# Mutating a nanobody against a bacterial lipoyl-binding domain-containing protein

Target: MSVTVLVKLPKLGLTMQEGELVDWLVSDGDTVEAGQPIYLLGTDKVEHEIDSPAAGTIRLIGEVETKYQVGDVLAKIAPA

Starting nanobody (both chains are numbered sequentially): EVQLVESGGGLVQAGGSLRLSCVASGIDIDDDILAWYRQPPGNERDWVATIFGGDTLYADSVKGRFTVSRDNAKNTLYLQMNSLEPEDTATYYCWDWQYQIWGQGTLVTVSS

Structure prediction before any mutation:
């Protein structure tokens, strides 16, 4: 099987421990490109677009309007 | 302080080679998704290569000519660029996806 890239909640600041998955910008099973915005991350009343780290087929795991910790897996990408 | 610092850029003739380095400080790059991007003059930033774990991915335009690697002991990401073409002229940036940080960039100019 091809290798899977884990899309985690990133650490946007030195003290960040958690963030909210506000919305997905793509659908489960979509083909995505590296650098393509894939979800909105909410922190301290600011939303950040998070880009895909790789090209491939994305599988969504995280639920919108749910808080996650830095490092939690929100999606998986199967590279092409 | 978390930083990525690229080096190794310069002027090189077509057909030549360069090795770019990206030294990380303030973080451990082990297990991070790391990438090289490039921005040609007057153009948008393009993806070049990604390394994650023991695996690598390349843009079609560089496959077979460029090799991305990392040395976890030196906390350094590398890009070996061979068979350089004028179209490879760009500012090259390293990117750590986990921390969402970019380096400052290193300019590569490929002349005929």
């Amino acid at each position: 099987m091809s290798v899977t890239v884990l899309v985690k909640l990133p650490k946007l600041g030195l003290t960040m421990q958690e963030g909210e998955l506000v919305d997905w910008l793509v659908s489960d099973g979509d083909t995505v490109e590296a650098g393509q915005p894939i979800y909105l991350l909410g922190t301290d009343k600011v939303e950040h677009e998070i880009d895909s780290p790789a090209a491939g087929t994305i599988r969504l795991i995280g639920e919108v309007e749910t808080k996650y910790q830095v490092g939690d897996v929100l999606a998986k990408i199967a590279p092409a | 302080e978390v930083q990525l610092v690229e080096s190794g850029g310069g002027l090189v003739q077509a057909g030549g080679s360069l090795r770019l380095s990206c030294v990380a400080s303030g973080i451990d790059i082990d297990d991070d998704i790391l990438a090289w991007y490039r921005q040609p003059p007057g153009n948008e930033r393009d993806w070049v290569a990604t390394i994650f774990g023991g695996d690598t991915l390349y843009a079609d335009s560089v496959k077979g000519r460029f090799t991305v690697s990392r040395d976890n002991a030196k906390n350094t990401l590398y890009l070996q660029m061979n068979s350089l073409e004028p179209e490879d002229t760009a500012t090259y940036y390293c990117w750590d996806w986990q921390y969402q940080i970019w380096g400052q960039g290193t300019l590569v100019t490929v002349s005929s």

All structures and binding outcomes here come from computer predictions, not measurements.

## Step 1: I33P

With I33P, would the binder hold the target more firmly? No, far less firmly, the prediction says. I33 in CDR1 rests against the target's P53, and with proline there, no reliable complex emerges. Proline's rigid backbone may distort the loop.

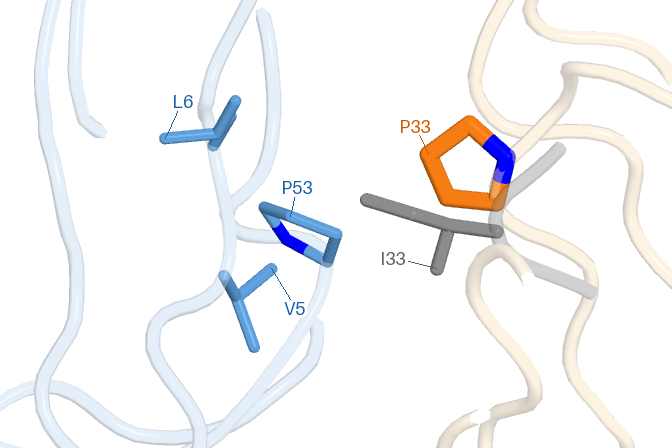
I33P near the target's V5, L6 and P53, with the old side chain gray, the new one orange and target residues blue. In every panel, a dashed line is a polar contact in that particular model; a bond that most other predictions lack is treated as absent in the text.

## Step 2: W97E

Is W97E good or bad for predicted binding? Very bad. W97 in CDR3 lies against the target's V7, K8, I50 and P53 and hydrogen-bonds to the D51 backbone. Glutamate leaves the docking uncertain, probably because a small, charged group cannot cover this largely nonpolar patch.

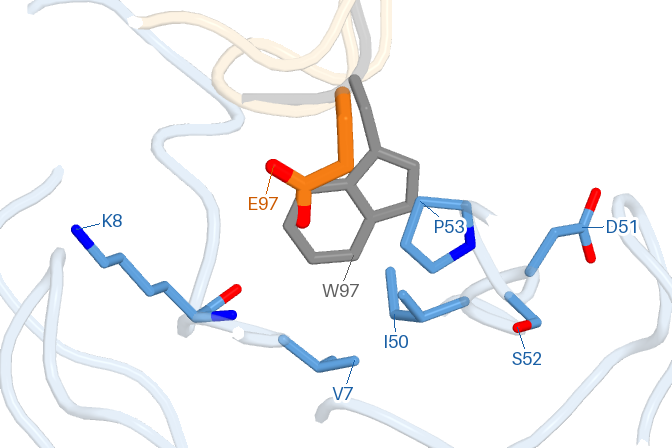
W97E among the target's V7, K8, I50, D51 and P53.

## Step 3: L57Q

Is L57Q worth making? Probably, yes: a gain in binding is predicted. L57 in CDR2 leans on the target's P79, whereas glutamine meets A54 and A55 and hydrogen-bonds to the A55 backbone. The binder's T50 also gains a bond to the target's P53 backbone, and its F52 takes over P79. Exposed loop backbone seems to welcome polar partners. L57Q is carried forward.

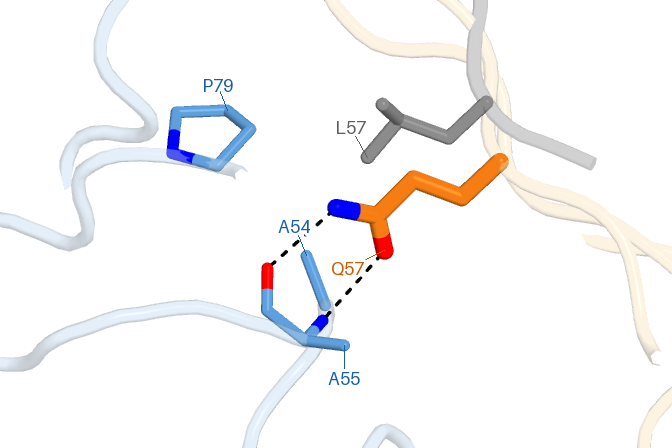
L57Q beside the target's A54, A55 and P79.

## Step 4: Q100M

Does Q100M make predicted binding tighter, looser or the same? Much looser. Q100 in CDR3 sits against the target's P10 and L12. Methionine looks suited to such nonpolar neighbours, yet it yields no dependable pose, and the old contacts don't explain why.

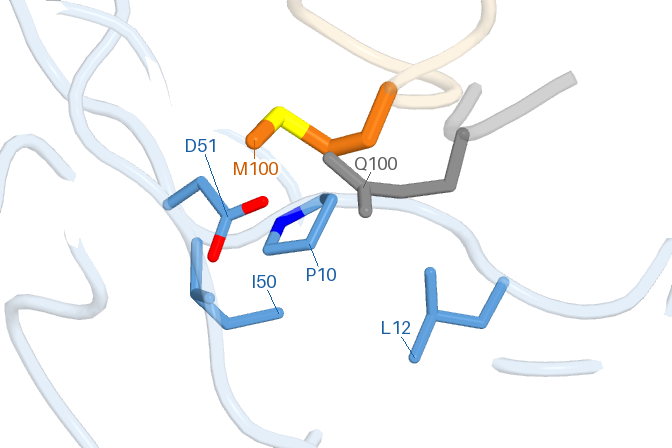
Q100M near the target's P10 and L12.

## Step 5: F52I

Would F52I give the binder a firmer hold? No, a far weaker one is predicted. F52 in CDR2 spans the target's V5 and P79, but isoleucine reaches only V5. The binder also loses two hydrogen bonds to target backbone, from T50 to P53 and from Q98 to L9. The shorter, branched side chain may seat the binder differently.

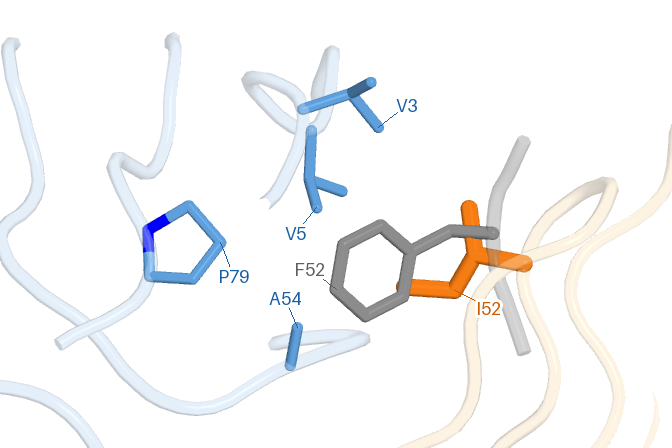
F52I near the target's V3, V5, A54 and P79.

## Step 6: D55Y/Q98D

Is D55Y/Q98D good or bad for binding? Good, in the prediction. In CDR2, tyrosine keeps aspartate's contact with the target's V3 and offers more nonpolar surface. In CDR3, D98 retains the backbone-to-backbone bond with the target's K11 but drops glutamine's bond to L9. The binder's Q57 also leaves the target's A54. Neither mutation can be credited alone, and both stay.

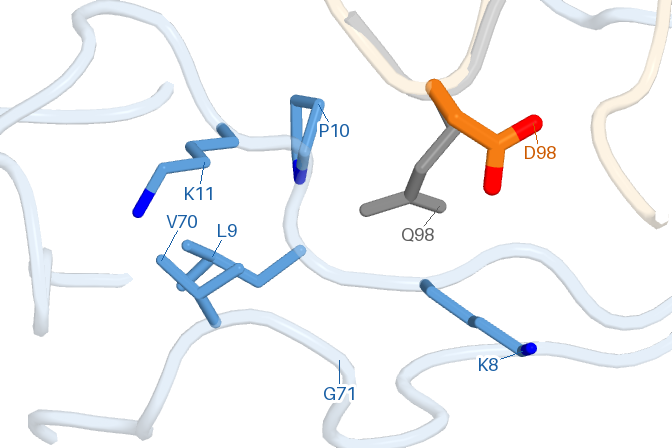
Q98D beside the target's K8, L9, P10 and K11.

## Step 7: I33L/D98K

Would I33L/D98K be worthwhile? Probably not, as binding is predicted to fall sharply. Leucine still meets the target's P53, and lysine keeps the backbone bond to K11. However, the binder's W97 loses both its contact with the target's K8 and its bond to D51. Repulsion between lysines could contribute, though the two mutations can't be separated.

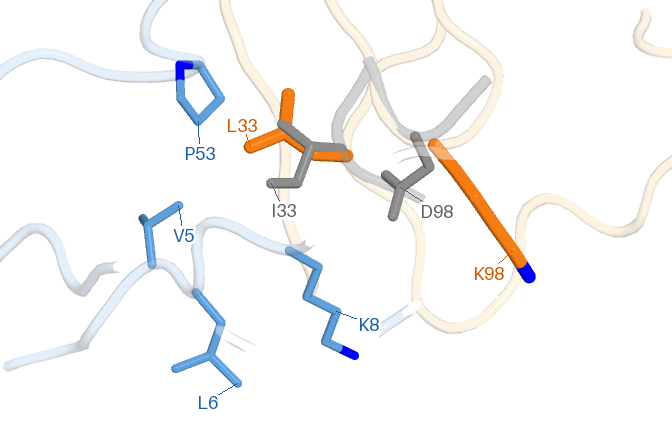
I33L/D98K with the target's V5, L6, K8 and P53.

## Step 8: I33T

What is the verdict on I33T? Tighter, by prediction. The smaller threonine only grazes the target's P53, but the binder's D98 now forms a salt bridge with the target's K8. Trimming this side chain may let the opposite charges settle together. I33T joins the best design so far.

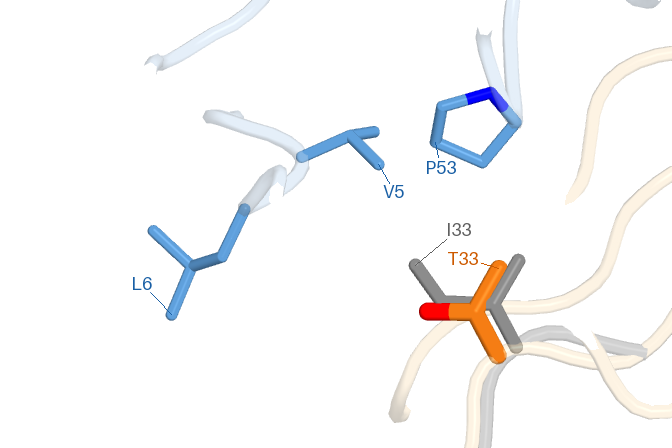
I33T near the target's V5, L6 and P53.

## Step 9: Y55N

Would the binder grip more firmly with Y55N? No, it is expected to grip less firmly. By now Y55 covers the target's V3 and P79. Asparagine keeps only V3, although the binder's Q57 regains the target's A54. A broad ring seems the better match for these two nonpolar residues.

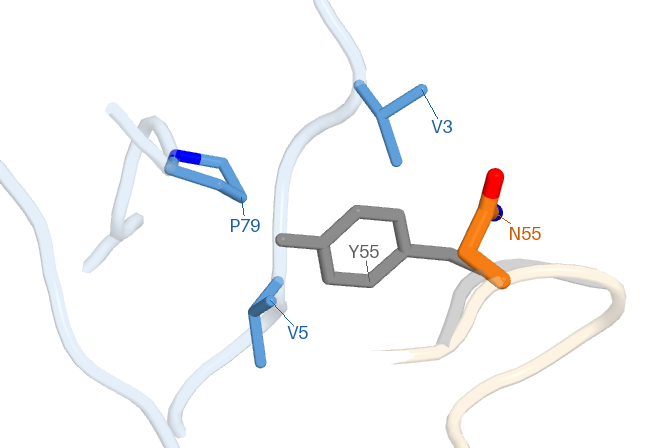
Y55N near the target's V3, V5 and P79.

## Step 10: T33W/D98R

Good or bad for predicted binding: T33W/D98R? Decidedly bad. A bulky ring replaces the light touch on the target's P53, and a positive charge replaces the salt-bridge partner of its K8. No trustworthy pose results, and crowding, repulsion or both could be responsible.

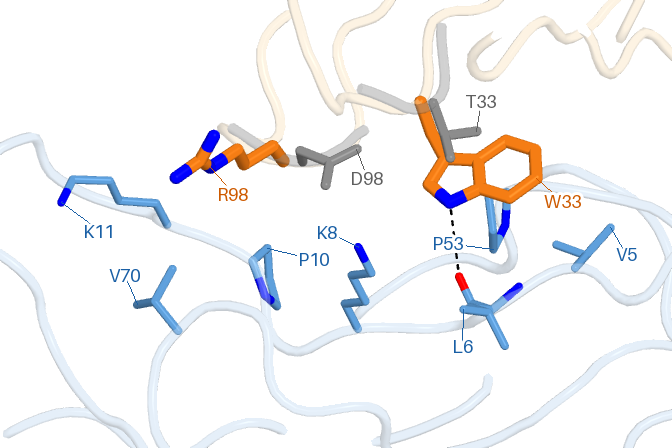
T33W/D98R with the target's K8, P10, K11 and P53.

## Step 11: D30E/Q57L

Is D30E/Q57L worth a try? Probably not, since a steep drop in binding is predicted. Position 30 in CDR1 has no lasting target contact with either acid. Leucine at 57 gives up the target's A55, hydrogen bond included, and takes up P79, which the binder's Y55 loses. The binder's W97 adds the target's P10, but the changes around 57 look like the likelier cause.

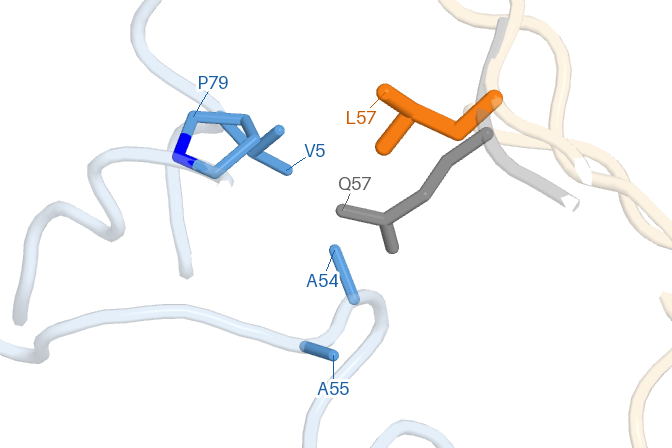
Q57L near the target's V5, A54, A55 and P79.

## Step 12: D98M

Tighter, looser or the same with D98M? Looser, the model suggests. Methionine keeps the backbone bond to the target's K11 and lies along K8 and P10, and the binder's W97 also reaches P10. The salt bridge is gone, though, and the added packing apparently doesn't repay it.

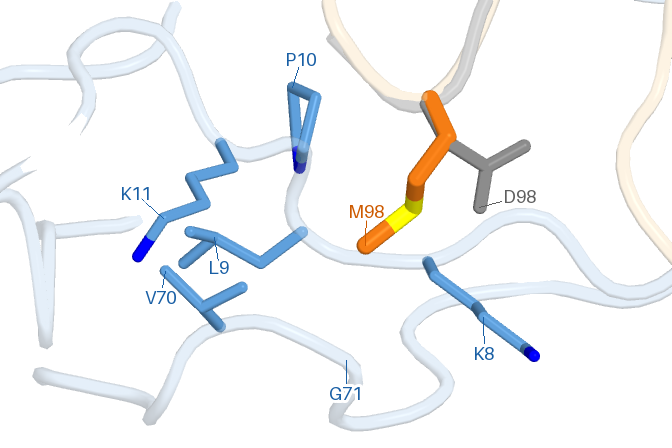
D98M beside the target's K8, P10 and K11.

## Step 13: T50V/D98E

Would T50V/D98E strengthen the hold? No, it is predicted to weaken it greatly. Valine at 50 in CDR2 lacks threonine's hydroxyl, so it loses the bond to the target's P53 backbone and only brushes that residue, while the binder's T33 moves against it. Glutamate keeps the charge at 98 and the bond to the target's K11, yet misses the K8 salt bridge. Either loss could matter.

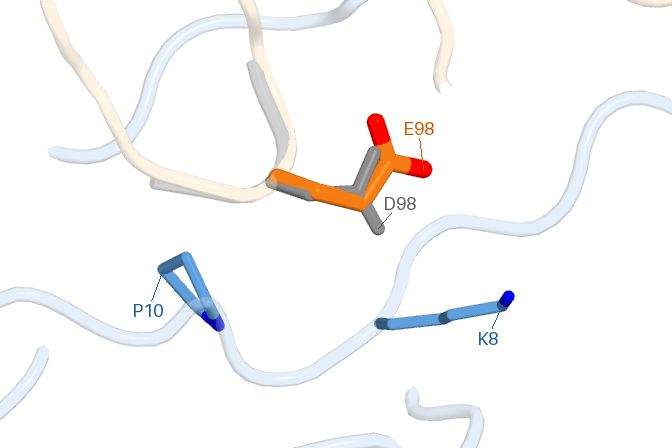
D98E near the target's K8 and P10.

## Step 14: T33S/Y55R

Is T33S/Y55R good or bad for binding? Very bad, as modelled. Serine skims the target's P53 much as threonine does, while arginine keeps V3 but loses P79. The binder's F52 and Q57 pick up the target's A54, but its T50 hydrogen bond and D98 salt bridge both vanish. The whole binder may have shifted, through either mutation.

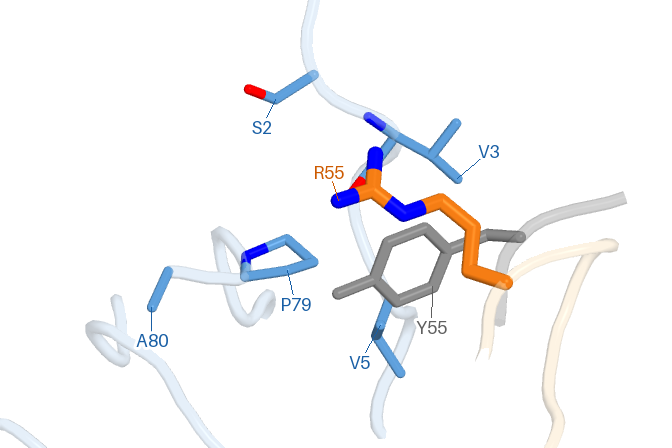
Y55R near the target's V3, V5 and P79.

## Step 15: D98S

Is D98S worth it? Probably not: predicted binding falls a long way. Serine preserves the backbone bond to the target's K11, as every confidently placed residue at 98 does, but forms no salt bridge with K8. It also lacks methionine's packing, which may explain the larger drop.

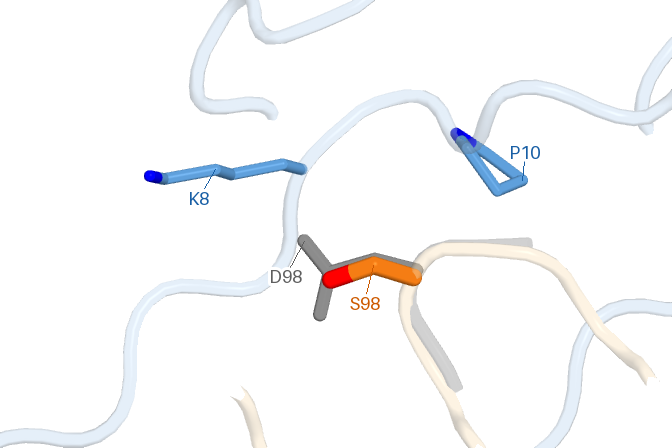
D98S near the target's K8 and P10.

## Step 16: Q57L

What is the verdict on Q57L alone? Much looser predicted binding. Leucine again trades the target's A55 for P79 at the expense of the binder's Y55, and W97 again gains the target's P10. So a large loss needs no help from D30E. Glutamine probably both anchors CDR2 and leaves room for the tyrosine.

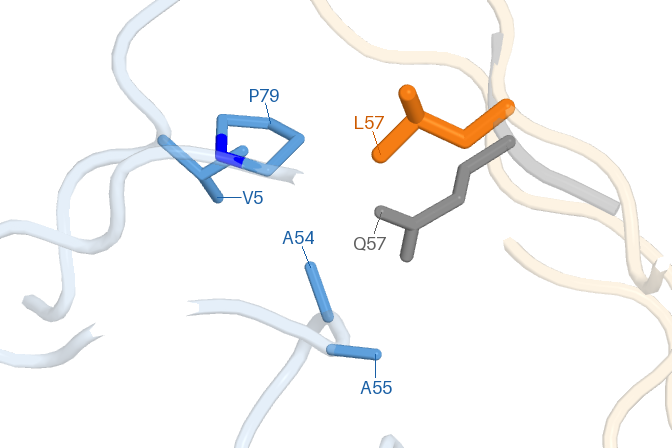
Q57L beside the target's A54, A55 and P79.

## Step 17: Q57L/W97F

Would Q57L/W97F hold the target more firmly? No, far less firmly in the prediction. Leucine repeats its swap of the target's A55 for P79. Phenylalanine keeps tryptophan's packing on the target's V7, K8, I50 and P53, but has no ring NH to bond with the D51 backbone. Since Q57L is so costly alone, W97F's own effect is unclear.

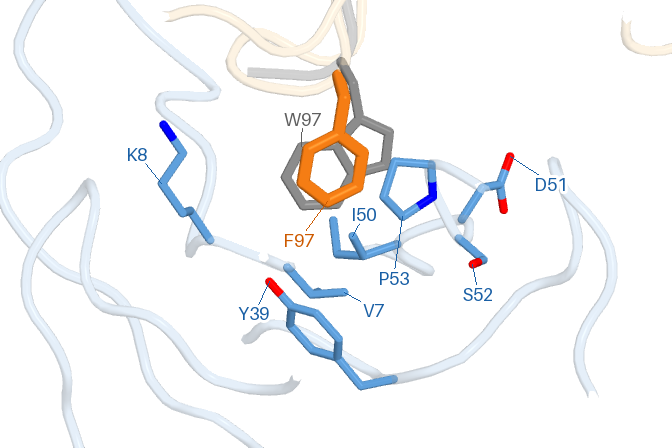
W97F among the target's V7, K8, I50, D51 and P53.

## Step 18: F52Y/Q100F

Good or bad for binding: F52Y/Q100F? Very bad, by the computed outcome. F52 now touches the target's V5 and L6, and tyrosine keeps only V5. Phenylalanine at 100 holds the target's L12 but exchanges P10 for I50. Either enlarged side chain may fit poorly.

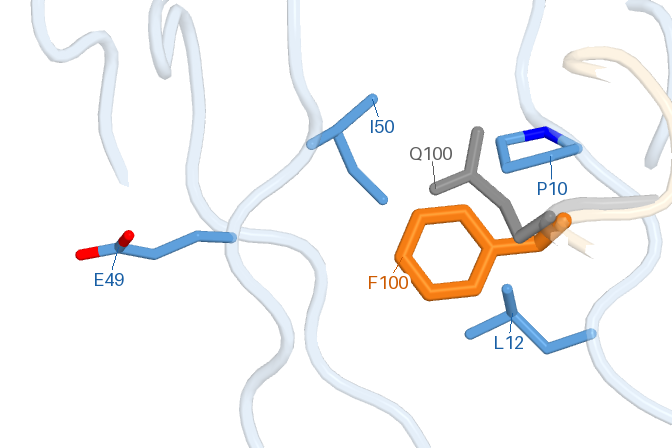
Q100F near the target's P10, L12 and I50.

## Step 19: F52Q

Is F52Q worth making? Probably, yes: stronger binding is predicted. Glutamine keeps phenylalanine's contacts with the target's V5 and L6 and adds a hydrogen bond to the L6 backbone, while the binder's W97 gains the target's P10. A slender side chain with an amide tip seems able both to pack against this strand and to bond with it. F52Q is kept.

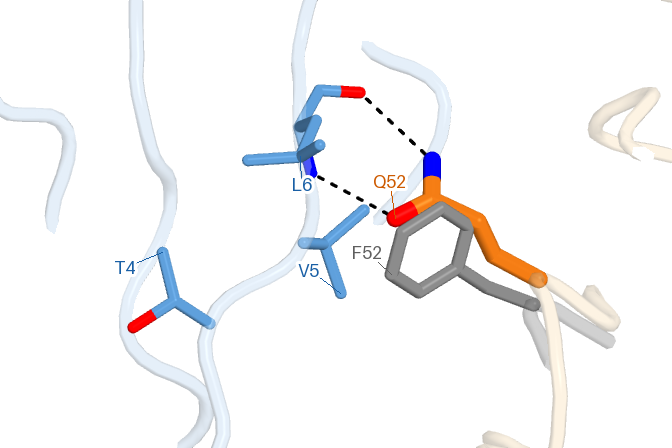
F52Q beside the target's T4, V5 and L6.

## What this target wants

The best design overall carries I33T/F52Q/D55Y/Q57 in CDR1 and CDR2, Q57 coming from L57Q, plus Q98D in CDR3. Its modelled interface is confident, and its predicted binding is far better than at the start.

Final nanobody: EVQLVESGGGLVQAGGSLRLSCVASGIDIDDDTLAWYRQPPGNERDWVATIQGGYTQYADSVKGRFTVSRDNAKNTLYLQMNSLEPEDTATYYCWDWDYQIWGQGTLVTVSS

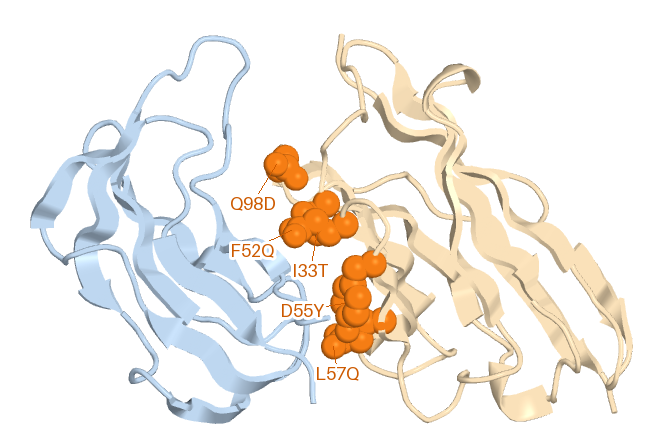
The final complex, with the target pale blue, the binder pale orange and the changed side chains as orange spheres.

In CDR3, the predictions favor tryptophan at 97, covering the target's V7, K8, P10, I50 and P53 and bonding to the D51 backbone. They also favor aspartate at 98, paired with the target's K8, and keeping glutamine at 100 against P10 and L12.

In CDR2, they favor polar side chains that reach target backbone: T50 to P53, Q52 to L6 and Q57 to A55. Position 55 suits an aromatic ring over the target's V3, V5 and P79. In CDR1, threonine does best at 33. The binder's V2, W47 and Y99, never mutated here, touch the target's L14, A34 and K11 respectively.

The predictions argue against proline at 33, glutamate at 97, isoleucine at 52, asparagine at 55 and giving up the aspartate at 98. They also discourage hydrophobic replacements for the glutamines at 57 and 100, even though the neighbouring target residues are nonpolar.